# A nanobody against a Desulfobacter sulfur relay protein

The binder covers a helical face of its target, a TusE/DsrC/DsvC family sulfur relay protein from Desulfobacter. Acidic side chains run along this face between lysines and nonpolar patches, with a loop and a neighbouring helix to one side.

Target sequence: MATLEFNGKTFEIDEDGFLLDYNMYNEEWVKYVQTQEGIDEMTDEHWKLVEVLQDYYEKNGIAPMVRVLSKLTKFKLKHIYELFPSGPGKGACKMAGLPKPTGCV

Starting nanobody (VHH): QVQLQESGGGLVQSGGSLRLSCAASRNILSFSTMGWYRQAPGNQRELVASIRRSGAIIYVDSVKGRFTISRDIAENTVYLQMNSLNPEDTAVYYCKGMEILRDEFYEYWGKGTQVTVSS

Predicted complex (target, then binder):
Amino acid sequence: MATLEFNGKTFEIDEDGFLLDYNMYNEEWVKYVQTQEGIDEMTDEHWKLVEVLQDYYEKNGIAPMVRVLSKLTKFKLKHIYELFPSGPGKGACKMAGLPKPTGCV
Amino acid sequence: QVQLQESGGGLVQSGGSLRLSCAASRNILSFSTMGWYRQAPGNQRELVASIRRSGAIIYVDSVKGRFTISRDIAENTVYLQMNSLNPEDTAVYYCKGMEILRDEFYEYWGKGTQVTVSS
Repeated sequence: MATLEFNGKTFEIDEDGFLLDYNMYNEEWVKYVQTQEGIDEMTDEHWKLVEVLQDYYEKNGIAPMVRVLSKLTKFKLKHIYELFPSGPGKGACKMAGLPKPTGCV
Repeated sequence: QVQLQESGGGLVQSGGSLRLSCAASRNILSFSTMGWYRQAPGNQRELVASIRRSGAIIYVDSVKGRFTISRDIAENTVYLQMNSLNPEDTAVYYCKGMEILRDEFYEYWGKGTQVTVSS
């Protein structure tokens, strides 16, 4: 268990940098993950990924598998990596405030 | 058939305020997320602010502290209060609703309302 401070906000994270409490998700968390991913500017496609992940997680209690995420967004896996260099798990799911995915990534 | 209708745009001097409205044709809590986007000529459309069904709100840095997203569930309307406007806020502002039904992604957009900020 670790604590992260960013722009005057404090976040509790796991050992891999994922939020421990989904309800702590906010714009400062997004900005923090942007800096970690090297994302200069969030685009509609970035937000689509985050929003789909959050909706799925709120309904199902887990992150979608990559195949499901790709189907829902119509993004090929390669495009997801173009948007989030660390990939759908360590990049997009992390930005969305989800806990570390337990499935194969 | 989902319809979103923006209103409240117009011309305003720098430092002024405007309030945008987005009237939805159905219960706004039926959407997982509603939000405001904007597009200036020659630019990609960008998020301005969003509000989730739960009430969680995100603002982009360029508007944080100046803009406020809110909603009136009884009137099926989402608002964007825009204060301290500057010429860089000039854009067409769009309302968006998003939902996932039966594992299908649905995204609905209004036609947009022009906001022009003069120096």

Numbering is sequential along each chain and follows no antibody scheme. All structures and outcomes here are computed from models of the interface, and none is measured.

At the start, the binder's CDR1 meets target Glu51 and Asp55, while CDR2 reaches from target Gln54 and Glu58 across to Tyr25, Asn26, Glu27 and Trp47. CDR3 lies over target Lys48, Glu51, Val52, Asp55 and Lys59. The framework adds salt bridges to target Glu28, Lys31 and Asp44. Each trial mutates the incumbent, the best design so far, and is compared with it.

## Along the acidic helix

Trial 1 makes S32W/R52P, and predicted binding is sharply reduced. In the incumbent, CDR1 Ser32 hydrogen-bonds to target Asp55, and CDR2 Arg52 hydrogen-bonds to target Gln54 and forms a salt bridge with Glu58. The variant cannot be placed reliably. Tryptophan may crowd the serine's site, and proline offers neither charge nor a hydrogen-bond donor, so either could be responsible.

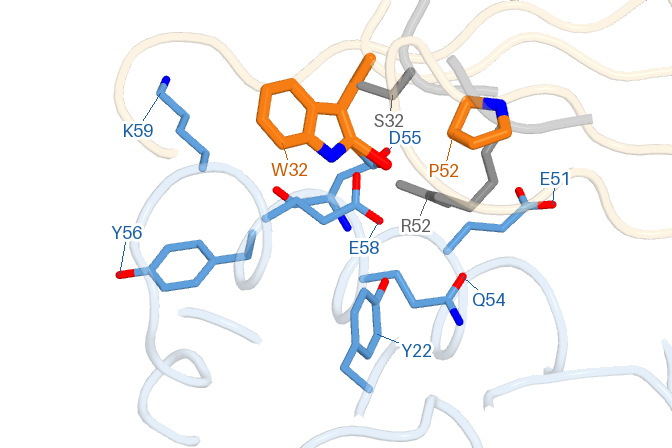
S32W/R52P near target Gln54, Asp55 and Glu58, with old side chains in gray, new ones in orange and target residues in blue. Dashes in these pictures mark polar contacts in a single prediction; the text counts only contacts that most of the models share.

With T33V/D103G in trial 2, predicted affinity increases. CDR1 Val33 rests against target Glu51 as threonine did, and CDR3 Gly103 only grazes target Leu72, like the aspartate before it. These contacts do not explain the gain, though shedding a negative charge may help against an acidic face. Both mutations enter the incumbent.

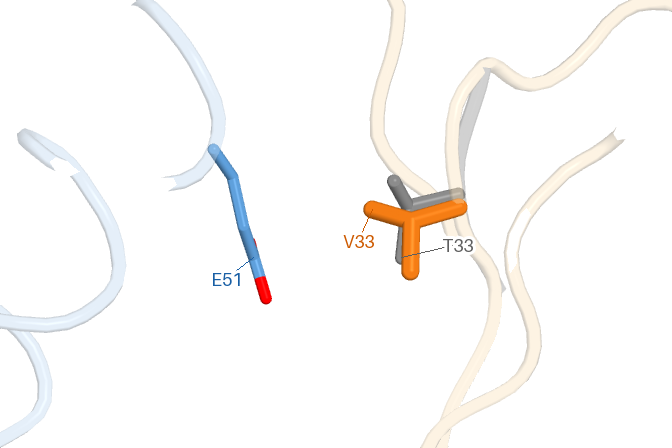
T33V beside target Glu51.

## CDR2 and CDR3 at either side of the site

Trial 3, I58L/Y59F/I100L, is predicted to bind far worse. In the incumbent, CDR2 Ile58 lies against target Tyr25, Asn26 and Glu27, and its neighbour Tyr59 brushes that glutamate. CDR3 Ile100 contacts target Val52, Asp55 and Leu72, with a backbone hydrogen bond to Lys59. Conservative as the mutations look, no dependable pose emerges. Moving the branch point of either isoleucine might spoil its fit.

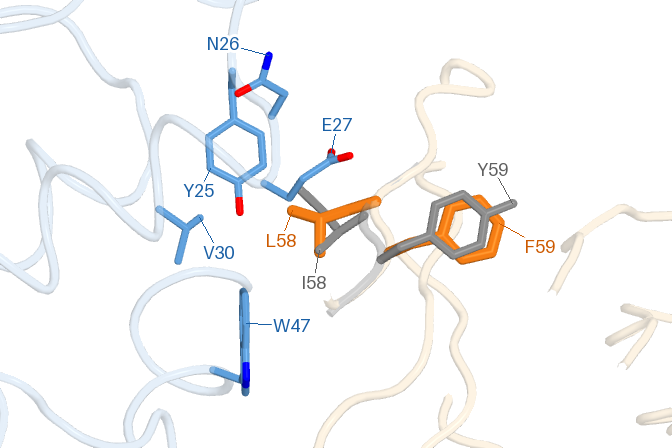
I58L/Y59F near target Tyr25, Asn26, Glu27, Val30 and Trp47.

Trial 4 tests G103F, and predicted affinity decreases steeply. Binder Gly103 has only slight contact with target Leu72, and the phenylalanine variant has no convincing placement. Since both aspartate and glycine allow a pose, a bulky ring may disturb the shape of CDR3.

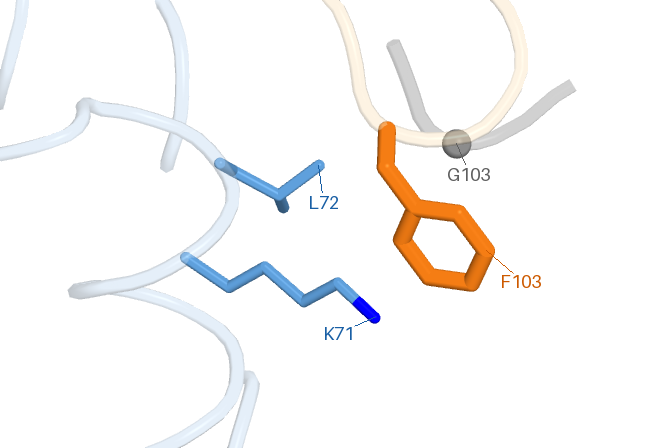
G103F near target Lys71 and Leu72.

For S32Y/G103A in trial 5, predicted binding is greatly reduced. Tyrosine replaces the binder serine that hydrogen-bonds to target Asp55, alanine adds a methyl group near target Leu72, and the modelled complex becomes uncertain. As in trial 1, an aromatic ring may be too large for binder position 32, but it is not tested alone.

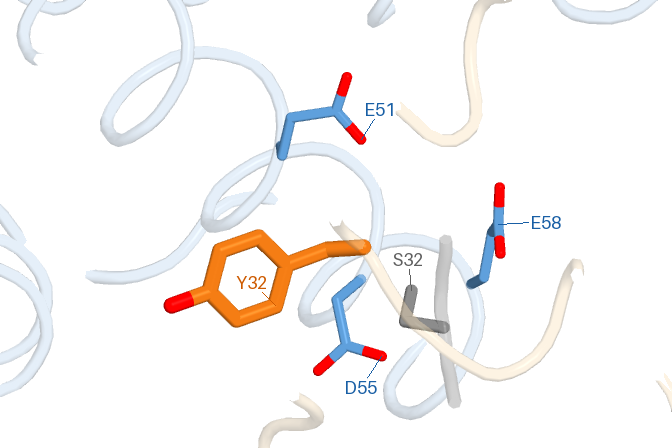
S32Y near target Glu51, Asp55 and Glu58.

Trial 6 brings V33F/I58V and a large decrease in predicted affinity. Binder Val33 sits against target Glu51, where phenylalanine needs much more room. Valine at binder position 58 offers less surface than isoleucine to the target's Tyr25 loop. Without a trustworthy pose, crowding and lost packing both remain possible.

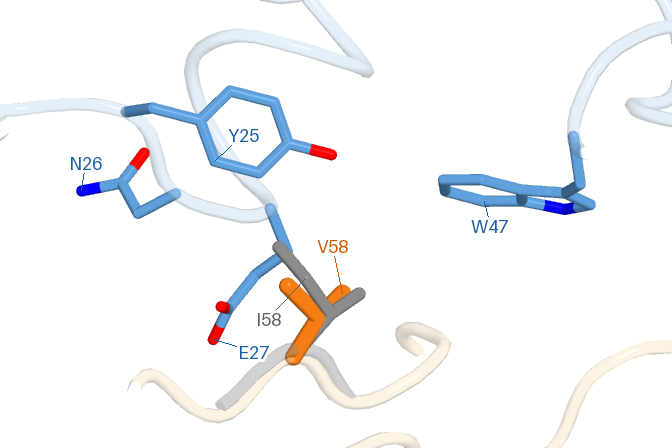
I58V near target Tyr25, Asn26, Glu27 and Trp47, with the variant laid onto the earlier design's pose.

The I58F/E107D variant of trial 7 is predicted to bind much worse. It enlarges the binder side chain facing target Tyr25, Asn26 and Glu27, and shortens CDR3 Glu107, which has no consistent target contact. No reliable arrangement results, and the old contacts do not reveal which mutation matters.

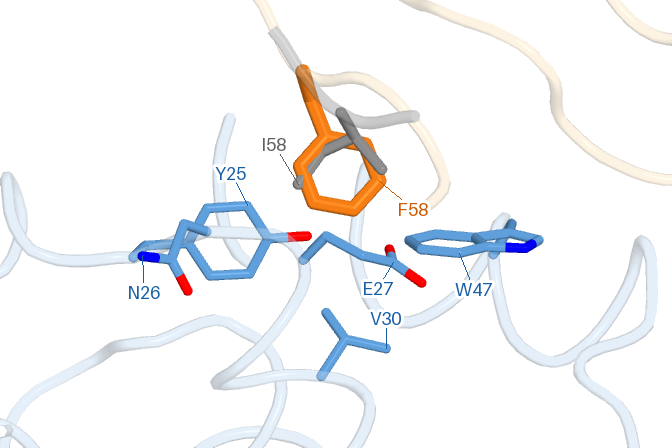
I58F near target Tyr25, Asn26, Glu27, Val30 and Trp47.

## CDR3 across the helix

Trial 8 introduces M98K/E104M, and predicted binding is heavily reduced. Binder Met98 leans on target Glu51, while Glu104 skims target Leu72. The variant finds no credible pose. Lysine might seem a good partner for target Glu51, but binder Lys96 already pairs with it and target Lys48 is close, so extra positive charge may be poorly accommodated.

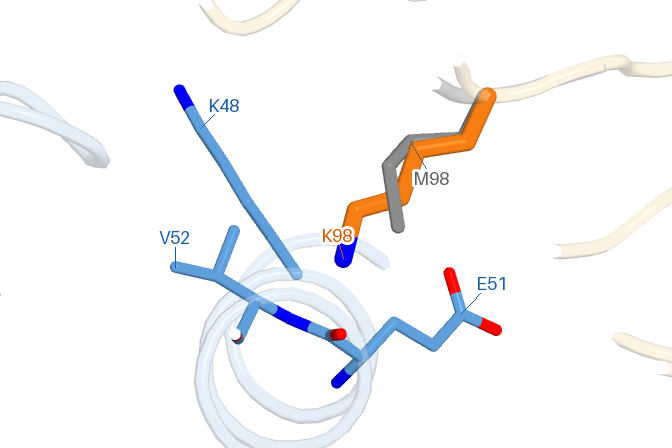
M98K near target Lys48, Glu51 and Val52, with the variant laid onto the earlier design's pose.

Y59F/I100V/F105Y, in trial 9, leaves predicted binding essentially unchanged. Binder Phe59 brushes target Glu27 as tyrosine did, and Tyr105 keeps phenylalanine's contacts with target Lys48 and Val52. The shorter Val100 retains target Asp55 and the backbone bond to Lys59 but no longer reaches Val52 or Leu72. The mutations may be individually neutral or may offset each other. The incumbent stays.

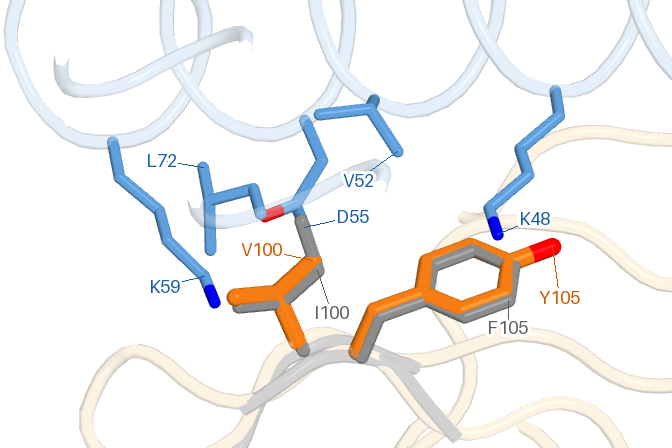
I100V/F105Y near target Lys48, Val52, Asp55, Lys59 and Leu72.

In trial 10, V33M/I100W lowers predicted affinity substantially. Both mutations replace compact, branched binder residues, Val33 against target Glu51 and Ile100 among target Val52, Asp55 and Leu72. The variant cannot be positioned with confidence, perhaps because one or both sites lack room for a larger side chain.

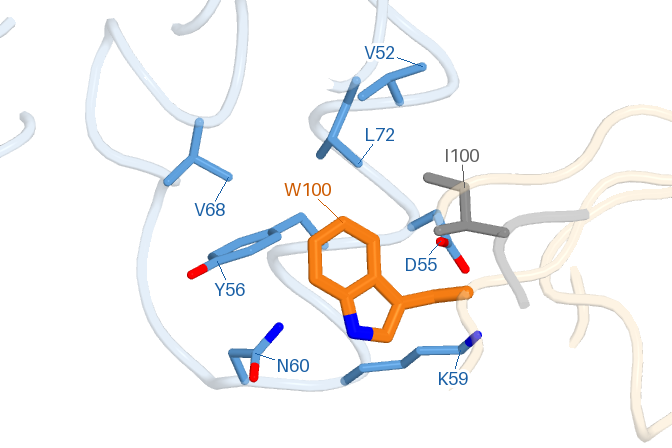
I100W near target Val52, Asp55, Tyr56, Lys59 and Leu72.

Trial 11 makes F105Y alone, and predicted binding is greatly improved. Binder Tyr105 covers target Lys48 and Val52 just as phenylalanine did. Its hydroxyl may suit a partly polar setting, although no new hydrogen bond appears to explain the gain. The result suggests that Y59F, I100V or both cancelled this benefit in trial 9. Tyr105 joins the incumbent.

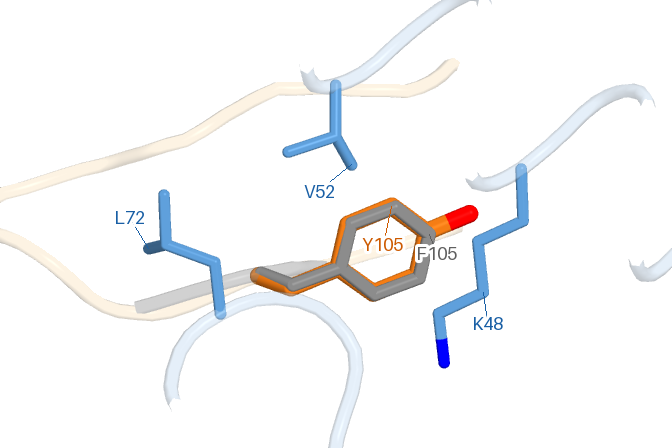
F105Y near target Lys48, Val52 and Leu72.

## The Tyr25 loop and the Leu72 edge

With A56R/I58F in trial 12, the binder is predicted to bind far worse. CDR2 Ala56 has no lasting contact, whereas Arg56 lies against target Tyr22 and hydrogen-bonds to Asn23. Binder Phe58 keeps isoleucine's partners and adds target Val30 and Trp47, while binder Tyr37 gains a hydrogen bond to target Glu51.

However, binder Lys64 loses its salt bridge to target Glu28, and binder Asp61 comes close to the similarly charged target Glu27. These costs may contribute, but they do not clearly account for so large a loss.

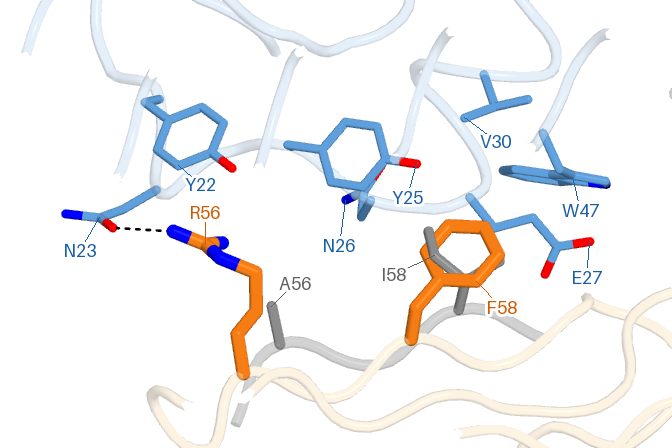
A56R/I58F near target Tyr22, Asn23, Tyr25, Val30 and Trp47.

Trial 13 combines I58F/Y105A/Y106N, and predicted affinity increases. Binder Phe58 again extends to target Val30 and Trp47, nonpolar partners that suit its ring. Binder Ala105 gives up target Lys48 and Val52 for a hydrogen bond between its backbone and that of target Leu72. Binder Asn106 hydrogen-bonds to target Lys74, where Tyr106 had no stable partner.

Elsewhere, binder Arg52 gains a hydrogen bond to the backbone of target Glu51 and packing against Glu58, and binder Arg53 forms a salt bridge with target Asp55. Binder Ile100 loses target Val52 and Lys59, and the bridge from binder Lys64 to target Glu28 breaks. The interface appears to resettle, and no single mutation can take the credit. All three are carried forward.

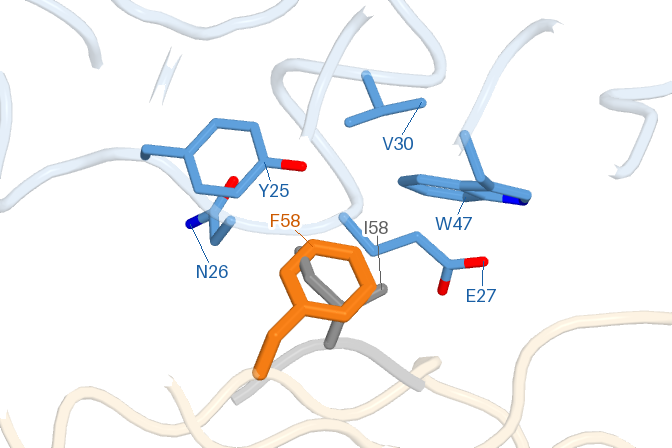
I58F against target Tyr25, Asn26, Glu27, Val30 and Trp47.

For S54N/F58S/R102Y in trial 14, predicted binding is strongly reduced. Binder Ser54 and Arg102 only graze target Glu58 and Lys71, respectively, whereas Phe58 spreads from the target's Tyr25 loop to Trp47. The variant has no secure pose. Trading that ring for a small, polar serine is the likeliest cause.

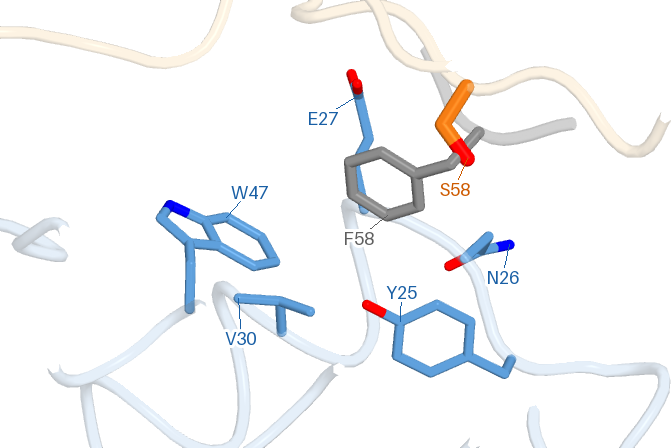
F58S near target Tyr25, Asn26, Glu27, Val30 and Trp47.

Trial 15, I100R, decreases predicted affinity by a wide margin. Binder Ile100 now rests on target Leu72, and with arginine in its place the model yields no reliable complex. A long, charged side chain probably suits this nonpolar contact poorly, especially with target Lys59 nearby.

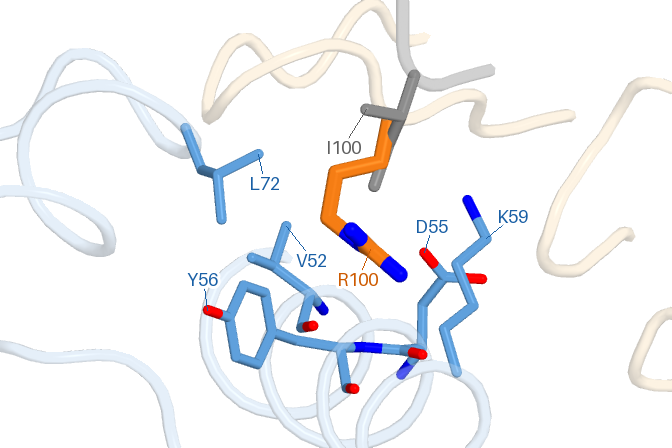
I100R near target Val52, Asp55, Lys59 and Leu72, with the variant laid onto the earlier design's pose.

## CDR2 and CDR3 around the helical face

The R52N/F58S/G103Y variant of trial 16 is predicted to bind far worse. Binder Arg52 ties together target Glu51, Gln54 and Glu58, and asparagine lacks its reach and charge. Serine removes the binder ring next to target Trp47, and tyrosine adds bulk near target Lys71 and Leu72. The pose is unresolved, and any of the three could be the cause.

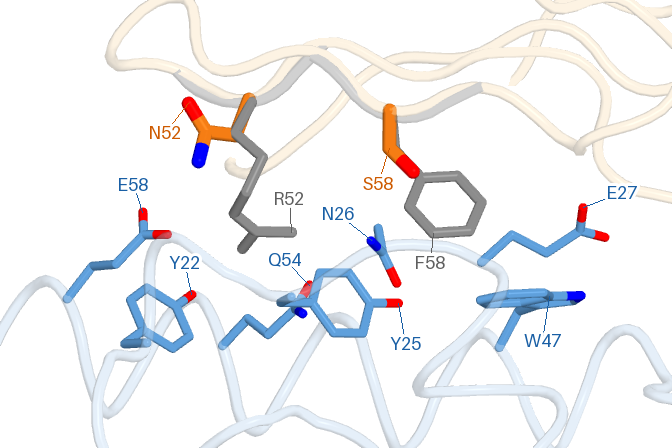
R52N/F58S near target Tyr25, Trp47, Gln54 and Glu58, with the variant laid onto the earlier design's pose.

Trial 17 tests R52Y, and predicted binding is severely reduced. The binder adopts a different pose, with Tyr52 hydrogen-bonding to target Asp21 and Tyr57 and lying against both of them and Tyr22. Arginine's hydrogen bonds and its salt bridge to target Glu58 are gone. This single mutation suggests that Arg52 helps fix the binder's orientation.

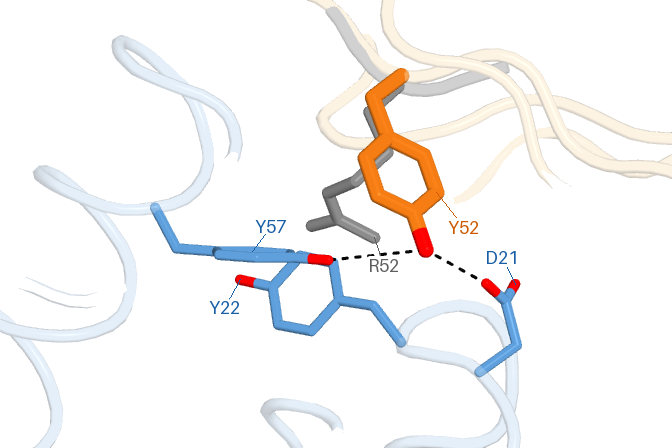
R52Y near target Asp21, Tyr22 and Tyr57, with the old binder laid onto the new pose.

With R102Y in trial 18, predicted binding is about the same. Binder Tyr102, like arginine, makes only glancing contact with target Lys71, so this CDR3 side chain seems to contribute little. That points to the CDR2 mutations as the source of the loss in trial 14. The incumbent keeps Arg102.

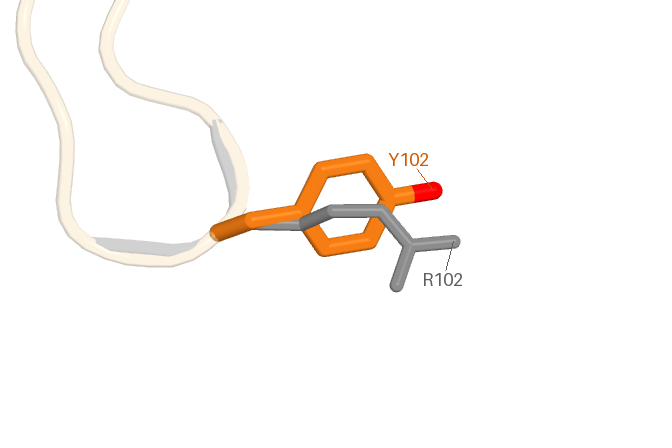
R102Y, with no target residue close enough to be drawn.

Trial 19 makes F58I/G103D/A105F, and predicted affinity decreases markedly. All three positions return to their starting residues. Binder Ile58 keeps the target's Tyr25 loop but loses Val30 and Trp47, and Asp103 skims target Leu72. Binder Phe105 regains target Lys48 and Val52 at the expense of the backbone bond to Leu72.

The earlier contacts of binder Lys64 and Ile100 return, while those gained by Arg52 and Arg53 in trial 13 disappear. The predictions thus seem to prefer the arrangement from that trial, and the retained Asn106 is not enough to hold it.

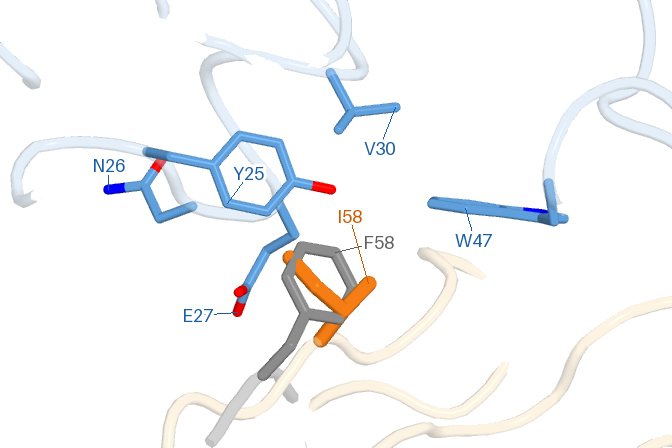
F58I near target Tyr25, Asn26, Glu27, Val30 and Trp47.

## The resulting interface

The best design comes from trial 13 and differs from the start by T33V/I58F/D103G/F105A/Y106N. It is predicted to bind far better than the starting nanobody, with a confidently modelled interface.

Final sequence: QVQLQESGGGLVQSGGSLRLSCAASRNILSFSVMGWYRQAPGNQRELVASIRRSGAIFYVDSVKGRFTISRDIAENTVYLQMNSLNPEDTAVYYCKGMEILRGEANEYWGKGTQVTVSS

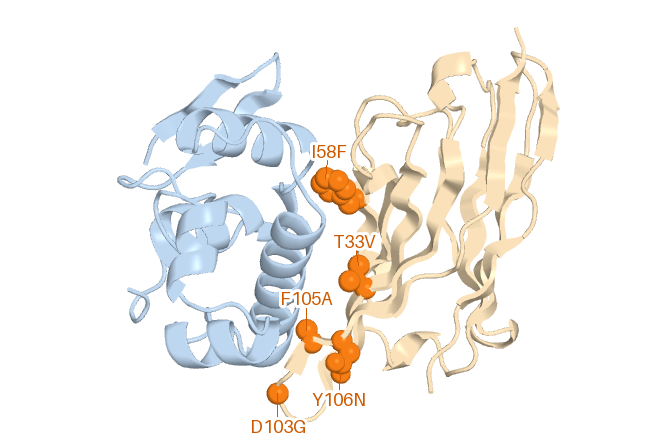
The final complex, with the target in pale blue, the binder in pale orange and side chains that differ from the start as orange spheres.

## What this target wants

The predictions favor positive and hydrogen-bonding groups along the acidic helix. Binder Arg52 has the clearest support, engaging target Glu51, Gln54 and Glu58. Binder Arg53 and Ser32 meet target Asp55, binder Lys96 pairs with target Glu51, and framework Arg45 with target Asp44.

They also favor nonpolar side chains of fitting size: binder Val33 and Met98 against target Glu51, Ile100 on target Leu72, and Leu47 on target Trp47. Binder Phe58 spans the target's Tyr25 loop, Val30 and Trp47, but accompanies a predicted gain only alongside Ala105 and Asn106, which hydrogen-bond to the target's Leu72 backbone and to Lys74. In the earlier arrangement, where binder position 105 covers target Lys48 and Val52, tyrosine is preferred to phenylalanine.

The predictions argue most directly against tyrosine at binder position 52, arginine at 100 and phenylalanine at 103, while position 102 accepts arginine or tyrosine. Bulky residues at 32 or 33, lysine at 98 and small residues at 58 also look unfavorable, though that evidence comes only from combined mutations.